The target is the THAP4-like heme-binding beta-barrel domain-containing protein from Spartinivicinus.

Target sequence: MDIRYQRYRRLLWTIGTKLSFCLLVWQNAGYSDELMSNKGFISTLIGNWRGEALQTPIGPRPYNISFNRISAQCISGVANNGVSRHTWTFCQNNKSHMALTFLSDFAGNSTPIHFKVINSDKEQLVFKAGSHPFMEVTVSRYGDLRWINVIHHGKLHVRILLARIHADPLSNRSSSFLSYSAIA

Starting minibinder: SEDELARELYRLAESDARFFRRRVRRAARDDELSEEEMLDLFFLMEDSFMVVSELKPPSIRREARELKAEFKELARELRELLEERRAAA

A model of the two together, with the target as the first chain:
């Protein structure tokens, strides 16, 4: 676990820090303010996403999500990671009251984790678990990509990279988001 | 080799099982963990279960099956604790 996991995390660090991804986000920082981005950001999640969960103990794993609107205030996304079904529900009653509910049905579990937004801007939302600050979720956007980071005790636990599925998605003949140097 | 990697991953998952067993049993005995901390253990158990589910070599298949069953049992125990806590609220 440690050898393969550490090698995987080093590869991800190299790819993530060398891409112009952060520069593009900062170049767009002055375009629109965070008030409007909260509502618009969540709506941009609606649809079908081809995804990979990165930094798992066994390397990258498929993590496809389909988000649908389930009410005027909420969208819900369902994914299956091979051992359990995950449900991500984003709800917003107003600009300052956005919540995320995460449920894994592993071993028959029906108890969700409840998060509240603690920071937001046009490119990123940050959610924190309500009663203990040990888990944080960030949702970031970059073009047609979305990143979901799950942070556990101040350390990155898993990163999920999502590419929207449409007529001609981010697929190239080489396949994976992180499979070769074209990303660098 | 493939067998050497699988045995190392098994040993790491077995170490995880000892940690989870201790935490679940203390939570049941002393009610020391919050709901969020118990759900955090669910995430970690799910990850370890995924690792063991991918162990392929026949030489470790029985042990992997037994460890998977242990993770499922620990997760069921934790689920019961979570349900009791929610019912009391």
């Amino acid at each position: 676990m440690d050898i393969r996991y550490q090698r995987y995390r080093r590869l991800l660090w190299t790819i993530g820090t060398k891409l112009s991804f952060c520069l593009l986000v900062w170049q767009n920082a002055g375009y629109s303010d965070e008030l409007m981005s909260n509502k618009g950001f969540i709506s941009t999640l609606i649809g079908n996403w081809r995804g990979e969960a990165l930094q798992t103990p066994i390397g990258p794993r498929p993590y496809n999500i389909s988000f649908n609107r389930i009410s005027a205030q909420c969208i819900s996304g369902v994914a299956n990671n091979g051992v359990s079904r995950h449900t991500w529900t984003f709800c917003q009653n107003n600009k300052s009251h956005m919540a995320l509910t995460f449920l894994s049905d592993f071993a028959g579990n029906s108890t969700p984790i409840h998060f509240k937004v603690i920071n937001s801007d046009k490119e990123q939302l940050v959610f924190k678990a309500g009663s203990h600050p040990f888990m944080e979720v960030t949702v970031s956007r970059y073009g047609d990509l979305r990143w979901i980071n799950v942070i556990h005790h101040g350390k990155l636990h898993v990163r999920i990279l999502l590419a929207r599925i449409h007529a001609d998605p981010l697929s190239n003949r080489s396949s994976s988001f992180l499979s070769y140097s074209a990303i660098a | 080799s493939e067998d050497e990697l699988a045995r190392e991953l098994y040993r790491l998952a077995e170490s995880d099982a000892r940690f989870f067993r201790r935490r679940v049993r203390r939570a049941a005995r002393d009610d020391e963990l919050s709901e969020e901390e118990m759900l955090d253990l669910f995430f970690l158990m799910e990850d370890s279960f995924m690792v063991v589910s991918e162990l392929k070599p026949p030489s470790i298949r029985r042990e992997a099956r037994e460890l998977k069953a242990e993770f499922k049992e620990l997760a069921r125990e934790l689920r019961e604790l979570l349900e009791e806590r929610r019912a009391a609220a």

All structures and binding effects described here were predicted by computation, not measured in a laboratory.

The first design made the replacements F43V/E46D in the binder's second helix. F43 had rested against the target's F102, I113 and M135, while E46 hydrogen-bonded to N81, S84, H86 and S104. Predicted affinity stood below that of the starting design. V43 reached only M135, and D46 lost the bond to N81, so either shorter side chain may have fallen short of its partners.

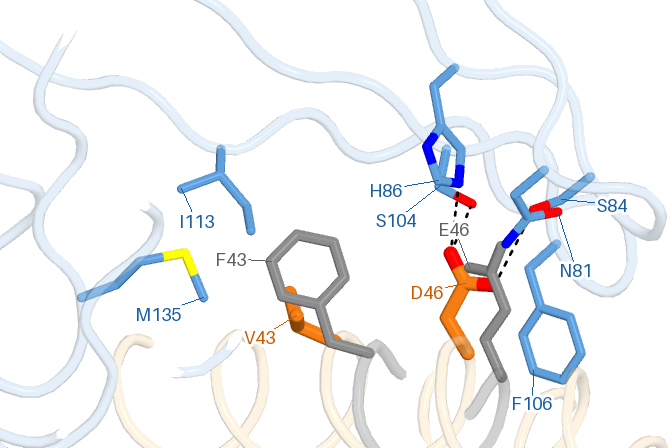
F43V/E46D near the target's N81, S84, H86 and M135, with old side chains gray, new ones orange and target residues blue. Dashes in these pictures mark polar contacts in a single prediction; the discussion ignores those that don't recur across predictions.

D40N/F43A changed the binder's D40, which touched the target's F134 and hydrogen-bonded to H152, and removed the ring of F43. The predicted interaction persisted about unaltered, and the starting design was kept. N40 held the bond, while A43 only grazed H152. New contacts from the binder's first helix, including backbone bonds to the target's R4 and Y8, may have offset the missing ring.

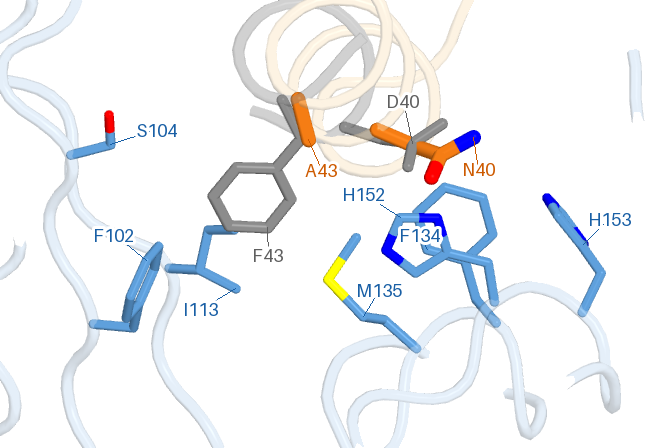
D40N/F43A beside the target's F102, I113, F134 and H152.

F42E/F43Q put polar side chains in place of the binder's F42, which lay against the target's N109, and its neighbor F43. Modelled binding fell far short of the starting design's. The complex could not be placed reliably. Losing adjacent rings plausibly removed too much nonpolar surface.

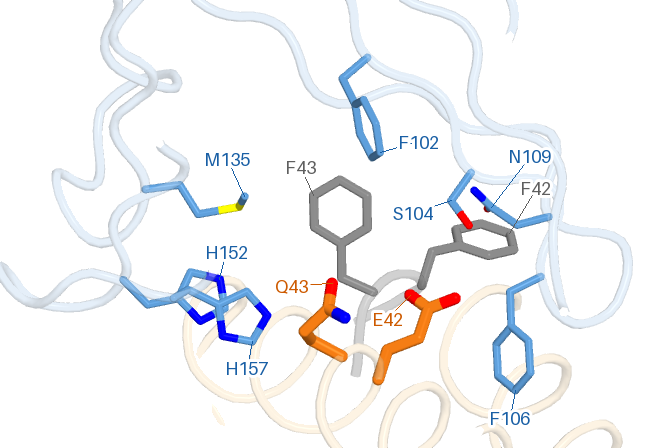
F42E/F43Q with the target's F102, F106, N109 and M135.

E35R/F43Y reversed the charge of the binder's E35, which brushed the target's T111 and P112, and added a hydroxyl to F43. The binder's predicted hold was weaker. R35 stayed marginal, and Y43 kept F102 and I113 but exchanged M135 for S104. The hydroxyl found no hydrogen bond and may have been costly to bury.

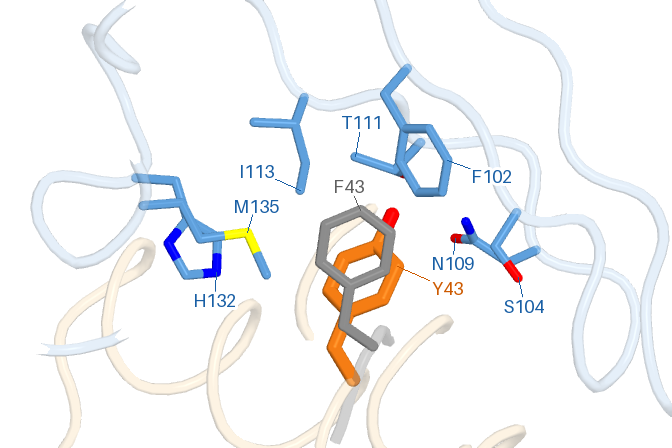
F43Y among the target's F102, S104, I113 and M135.

D40E/R79Q lengthened the binder's acid beside the target's F134 and H152 and replaced R79, in the third helix, which bonded to the backbone of the target's A107. Predicted affinity rose above that of the starting design, and both replacements were carried forward. E40 now bonded to H153, and Q79 to the backbone of G108. Either may have offered better bonding geometry.

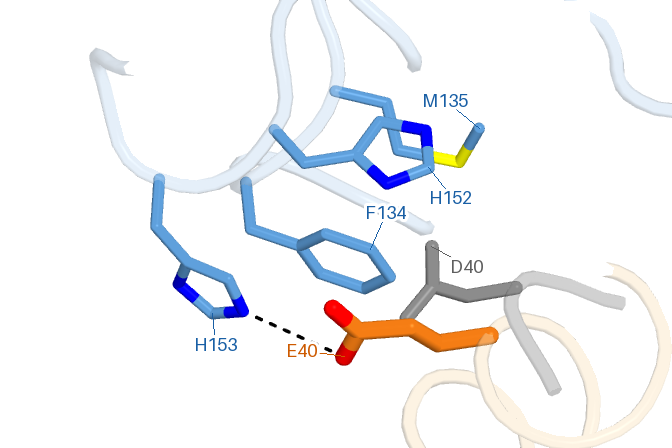
D40E beside the target's F134, H152 and H153.

E46K/F49Y reversed the charge of the binder's E46, amid its polar partners, and added a hydroxyl to F49, which lay against the target's V83 and F106. The predicted interaction weakened greatly relative to the best design so far. Y49 kept those contacts, but K46 lost all the glutamate's hydrogen bonds. That seemed the likelier cause, since lysine cannot accept bonds as a carboxylate does.

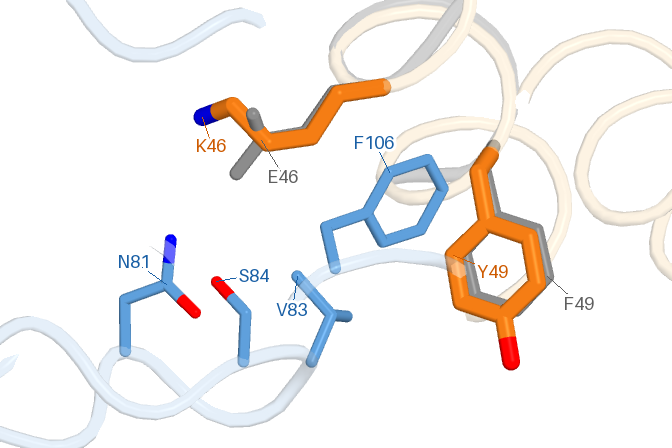
E46K/F49Y near the target's N81, V83, S84 and F106, with the old binder laid onto the new pose.

E40I/E46Y replaced the binder's E40, bonded to the target's H153, and E46, bonded to N81, S84, H86 and S104. The variant was predicted to underperform the best design so far by a wide margin. No dependable binding arrangement emerged, perhaps because both polar anchors were removed together.

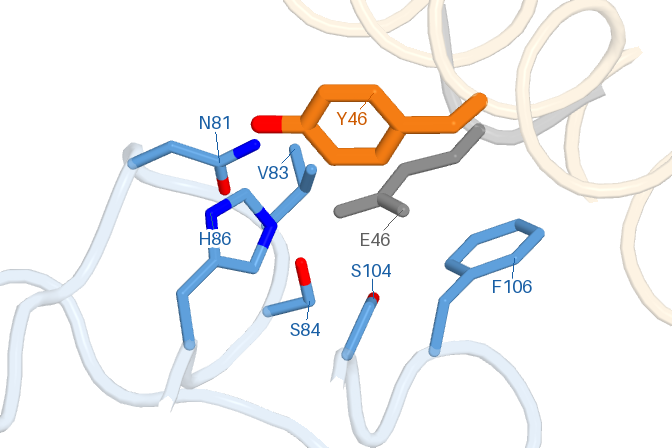
E46Y laid onto the earlier design's pose, among the target's N81, S84, H86 and S104.

L9F/Q79K changed the binder's L9, a first-helix residue without lasting target contact, and Q79, bonded to the backbone of the target's G108. The modelled hold was weaker than in the best design so far. F9 reached the target's L11, while K79 lay along G108 and N109 without the bond. Either that loss or the added bulk at position 9 could have been responsible.

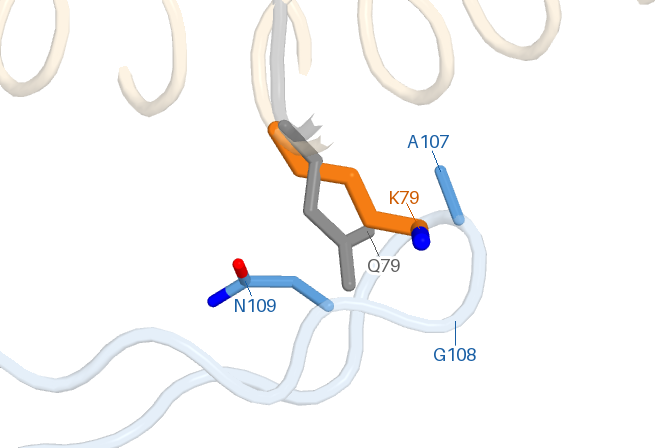
Q79K beside the target's A107, G108 and N109, with the old binder laid onto the new pose.

M38F/L39I changed neighbors in the binder's second helix. M38 had no persistent target contact, and L39 touched the target's I113 and H132. Computed affinity exceeded that of the best design so far, and both replacements were retained. I39 kept I113 and exchanged H132 for F134, while F38 made no consistent contact. Isoleucine's branching may have suited this nonpolar patch, though its effect was not isolated.

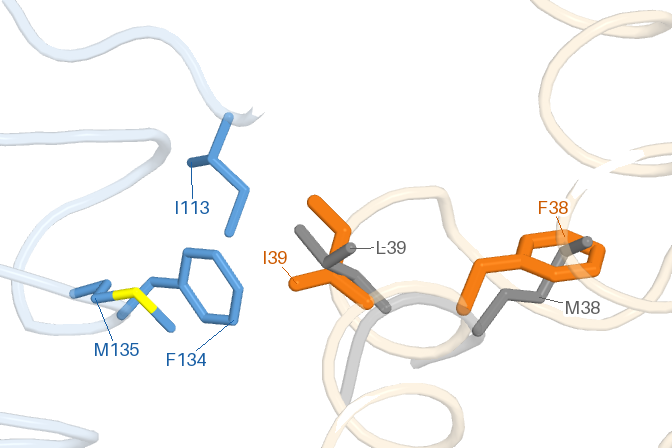
M38F/L39I near the target's I113, F134 and M135, with the old binder laid onto the new pose.

Q79L/R86K altered the binder's third helix, where Q79 now simply leaned on the target's N109 and R86 skimmed T111. The predicted interaction remained about the same, so the best design so far stood. The binder shifted, but L79 and K86 kept equivalent contacts, suggesting that position 79 did not strictly need a polar group.

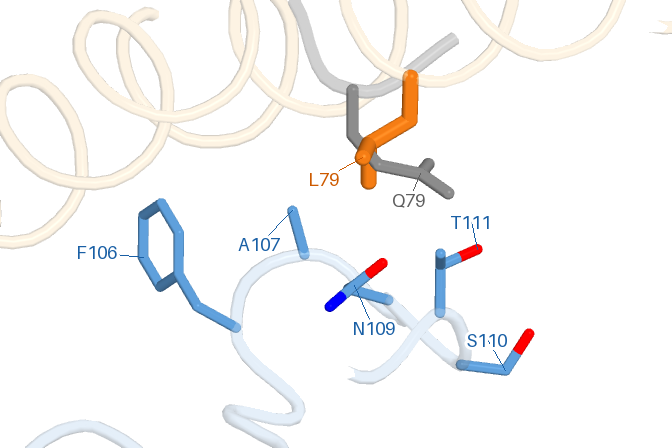
Q79L beside the target's A107, N109 and T111.

F49I/E54L replaced the binder's F49, against the target's V83 and F106, and E54, which touched I58 and formed a salt bridge with R61. Predicted binding trailed far behind the best design so far. The model settled on no trustworthy placement. Losing the ring, the charge pair or both may have loosened this end of the second helix.

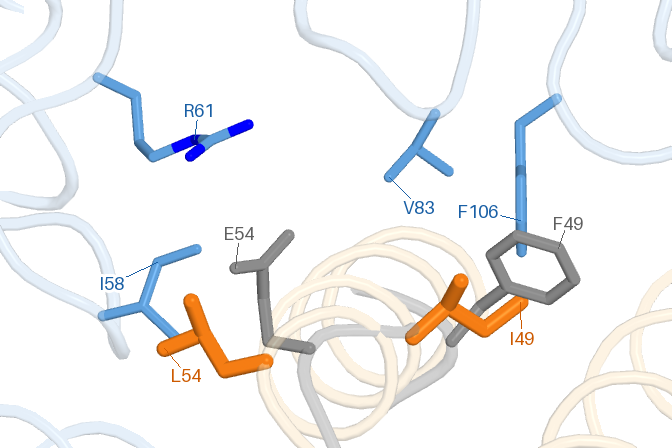
F49I/E54L with the target's I58, R61, V83 and F106.

E46Y/V51W introduced large rings at the binder's hydrogen-bonding E46 and at V51, which touched the target's I58. The predicted hold was far weaker than in the best design so far. Y46 bonded only to N81, W51 met the target's P57, and the binder moved, with F43 leaving F102. The broken polar network and the extra bulk were both plausible causes.

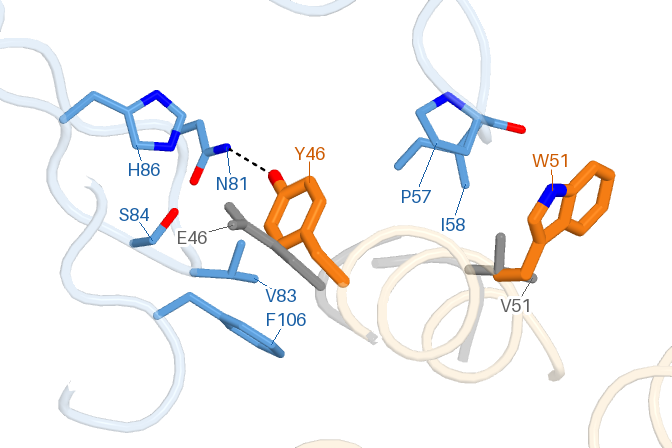
E46Y/V51W near the target's P57, I58, N81 and H86.

L41F/E46Q enlarged the binder's L41, which had no regular target contact, and neutralized E46 within its polar site. Predicted affinity was probably below that of the best design so far. F41 found no steady partner, and Q46 kept the bonds to the target's S84 and S104 but lost N81 and H86. Glutamine is about as long as glutamate, so the result hinted that the carboxylate itself mattered.

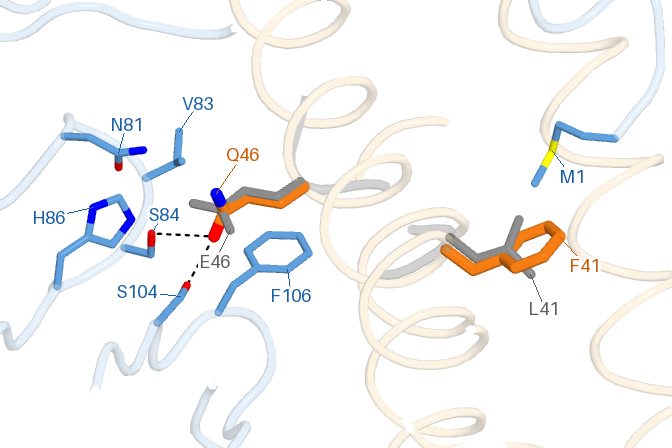
L41F/E46Q with the target's N81, S84, H86 and S104.

I39M/Q79R changed the binder's I39, against the target's I113 and F134, and restored arginine in place of Q79, beside N109. The computed interaction weakened relative to the best design so far. R79 still touched N109, but M39 lost F134. This fitted the idea that reaching F134 helped, although both positions had again changed together.

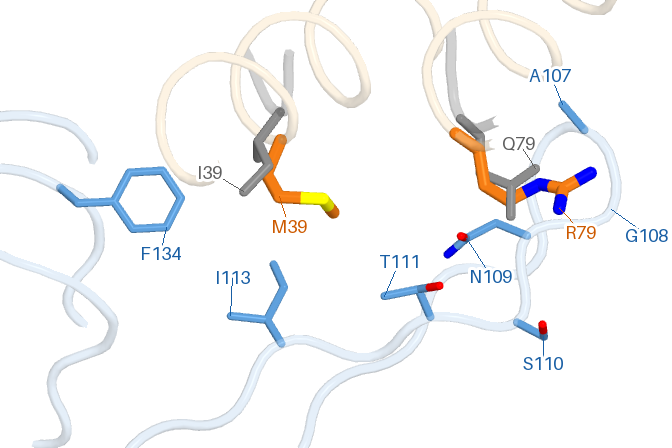
I39M/Q79R near the target's N109, I113 and F134.

D47E/E84A lengthened the binder's D47, which touched the target's P57, and trimmed E84, a third-helix residue with no stable target contact. The variant was predicted to outperform the best design so far, and both replacements were carried forward. E47 kept that contact and hydrogen-bonded to the target's H157, as D47 had in the starting design, while A84 remained uninvolved. The longer reach may have secured this bond, and alanine may have steadied the helix. The gain came despite loss of the salt bridge between the binder's E54 and the target's R61.

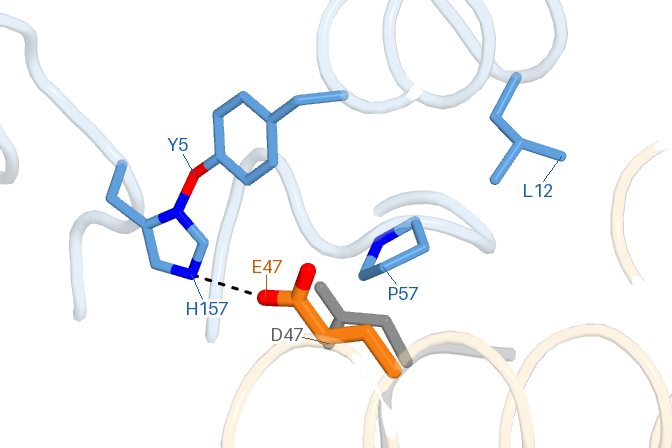
D47E beside the target's P57 and H157.

L55I/P57L changed the binder's own L55 and P57, loop residues without sustained target contact. The predicted hold was weaker than in the best design so far. Neither new residue engaged the target, but the binder shifted and its first helix lost contacts with the target's R4 and L11. Removing proline may have loosened the loop, though the direct contacts offered no explanation.

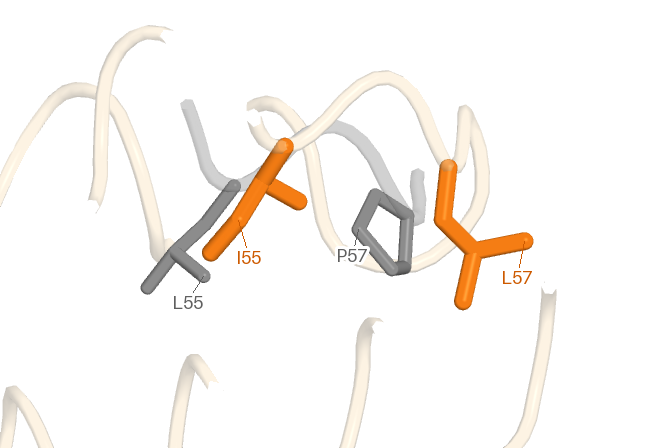
L55I/P57L in the binder, with no target residue close enough to be drawn.

F43I/E47D replaced the binder's F43, against the target's F102 and I113, and shortened E47, bonded to H157. Predicted affinity stood below that of the best design so far. I43 touched only M135, as valine had, and D47 lost the bond. Either loss could have accounted for the decline.

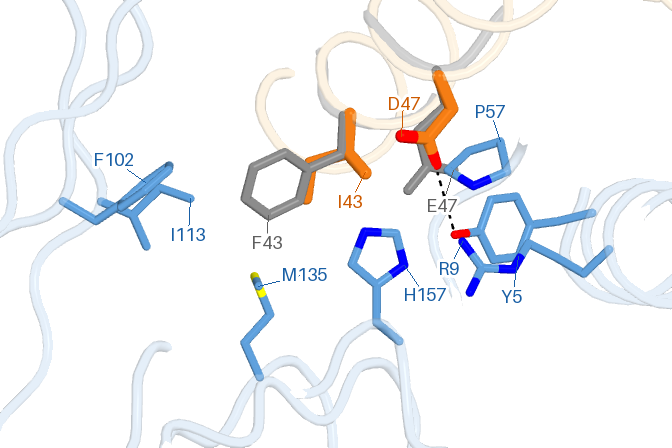
F43I/E47D near the target's P57, F102, I113, M135 and H157.

The best design overall carried M38F/L39I/D40E/D47E/R79Q/E84A and was predicted to bind far better than the starting design, with a confidently modelled interface.

Final sequence: SEDELARELYRLAESDARFFRRRVRRAARDDELSEEEFIELFFLMEESFMVVSELKPPSIRREARELKAEFKELARELQELLEARRAAA

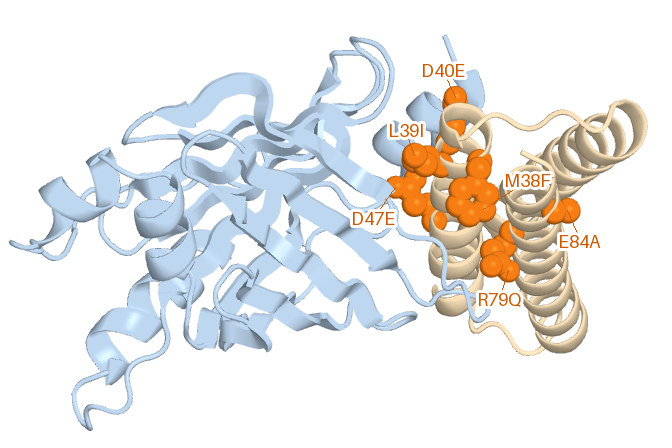
The whole final complex, with the target pale blue, the binder pale orange and side chains that differ from the start as orange spheres.

The predictions favored a binder whose second helix carried the interface, with glutamate at position 46 bonded to the target's N81, S84, H86 and S104. Every design that replaced it was predicted to bind less well, tentatively so for glutamine. Glutamate was also favored at 47, reaching the target's H157, and was retained at 40, beside H152. Because replacements always came in pairs, these preferences remained inferences.

Around those acids, the models favored nonpolar side chains: isoleucine at binder position 39 against the target's I113, F134 and M135, phenylalanines at 42 and 49 against F106, and phenylalanine at 43 against F102 and I113. Position 43 was not absolute, since alanine was tolerated alongside D40N. Support came from the binder's first helix, where D16 paired with the target's R4, and its third, where Q79 and E83 bonded to T111, although leucine had also been tolerated at 79.

The predictions argued against lysine or tyrosine at binder position 46, making 42 and 43 polar together, giving up F49 and E54 together, and changing the loop's L55 and P57 together.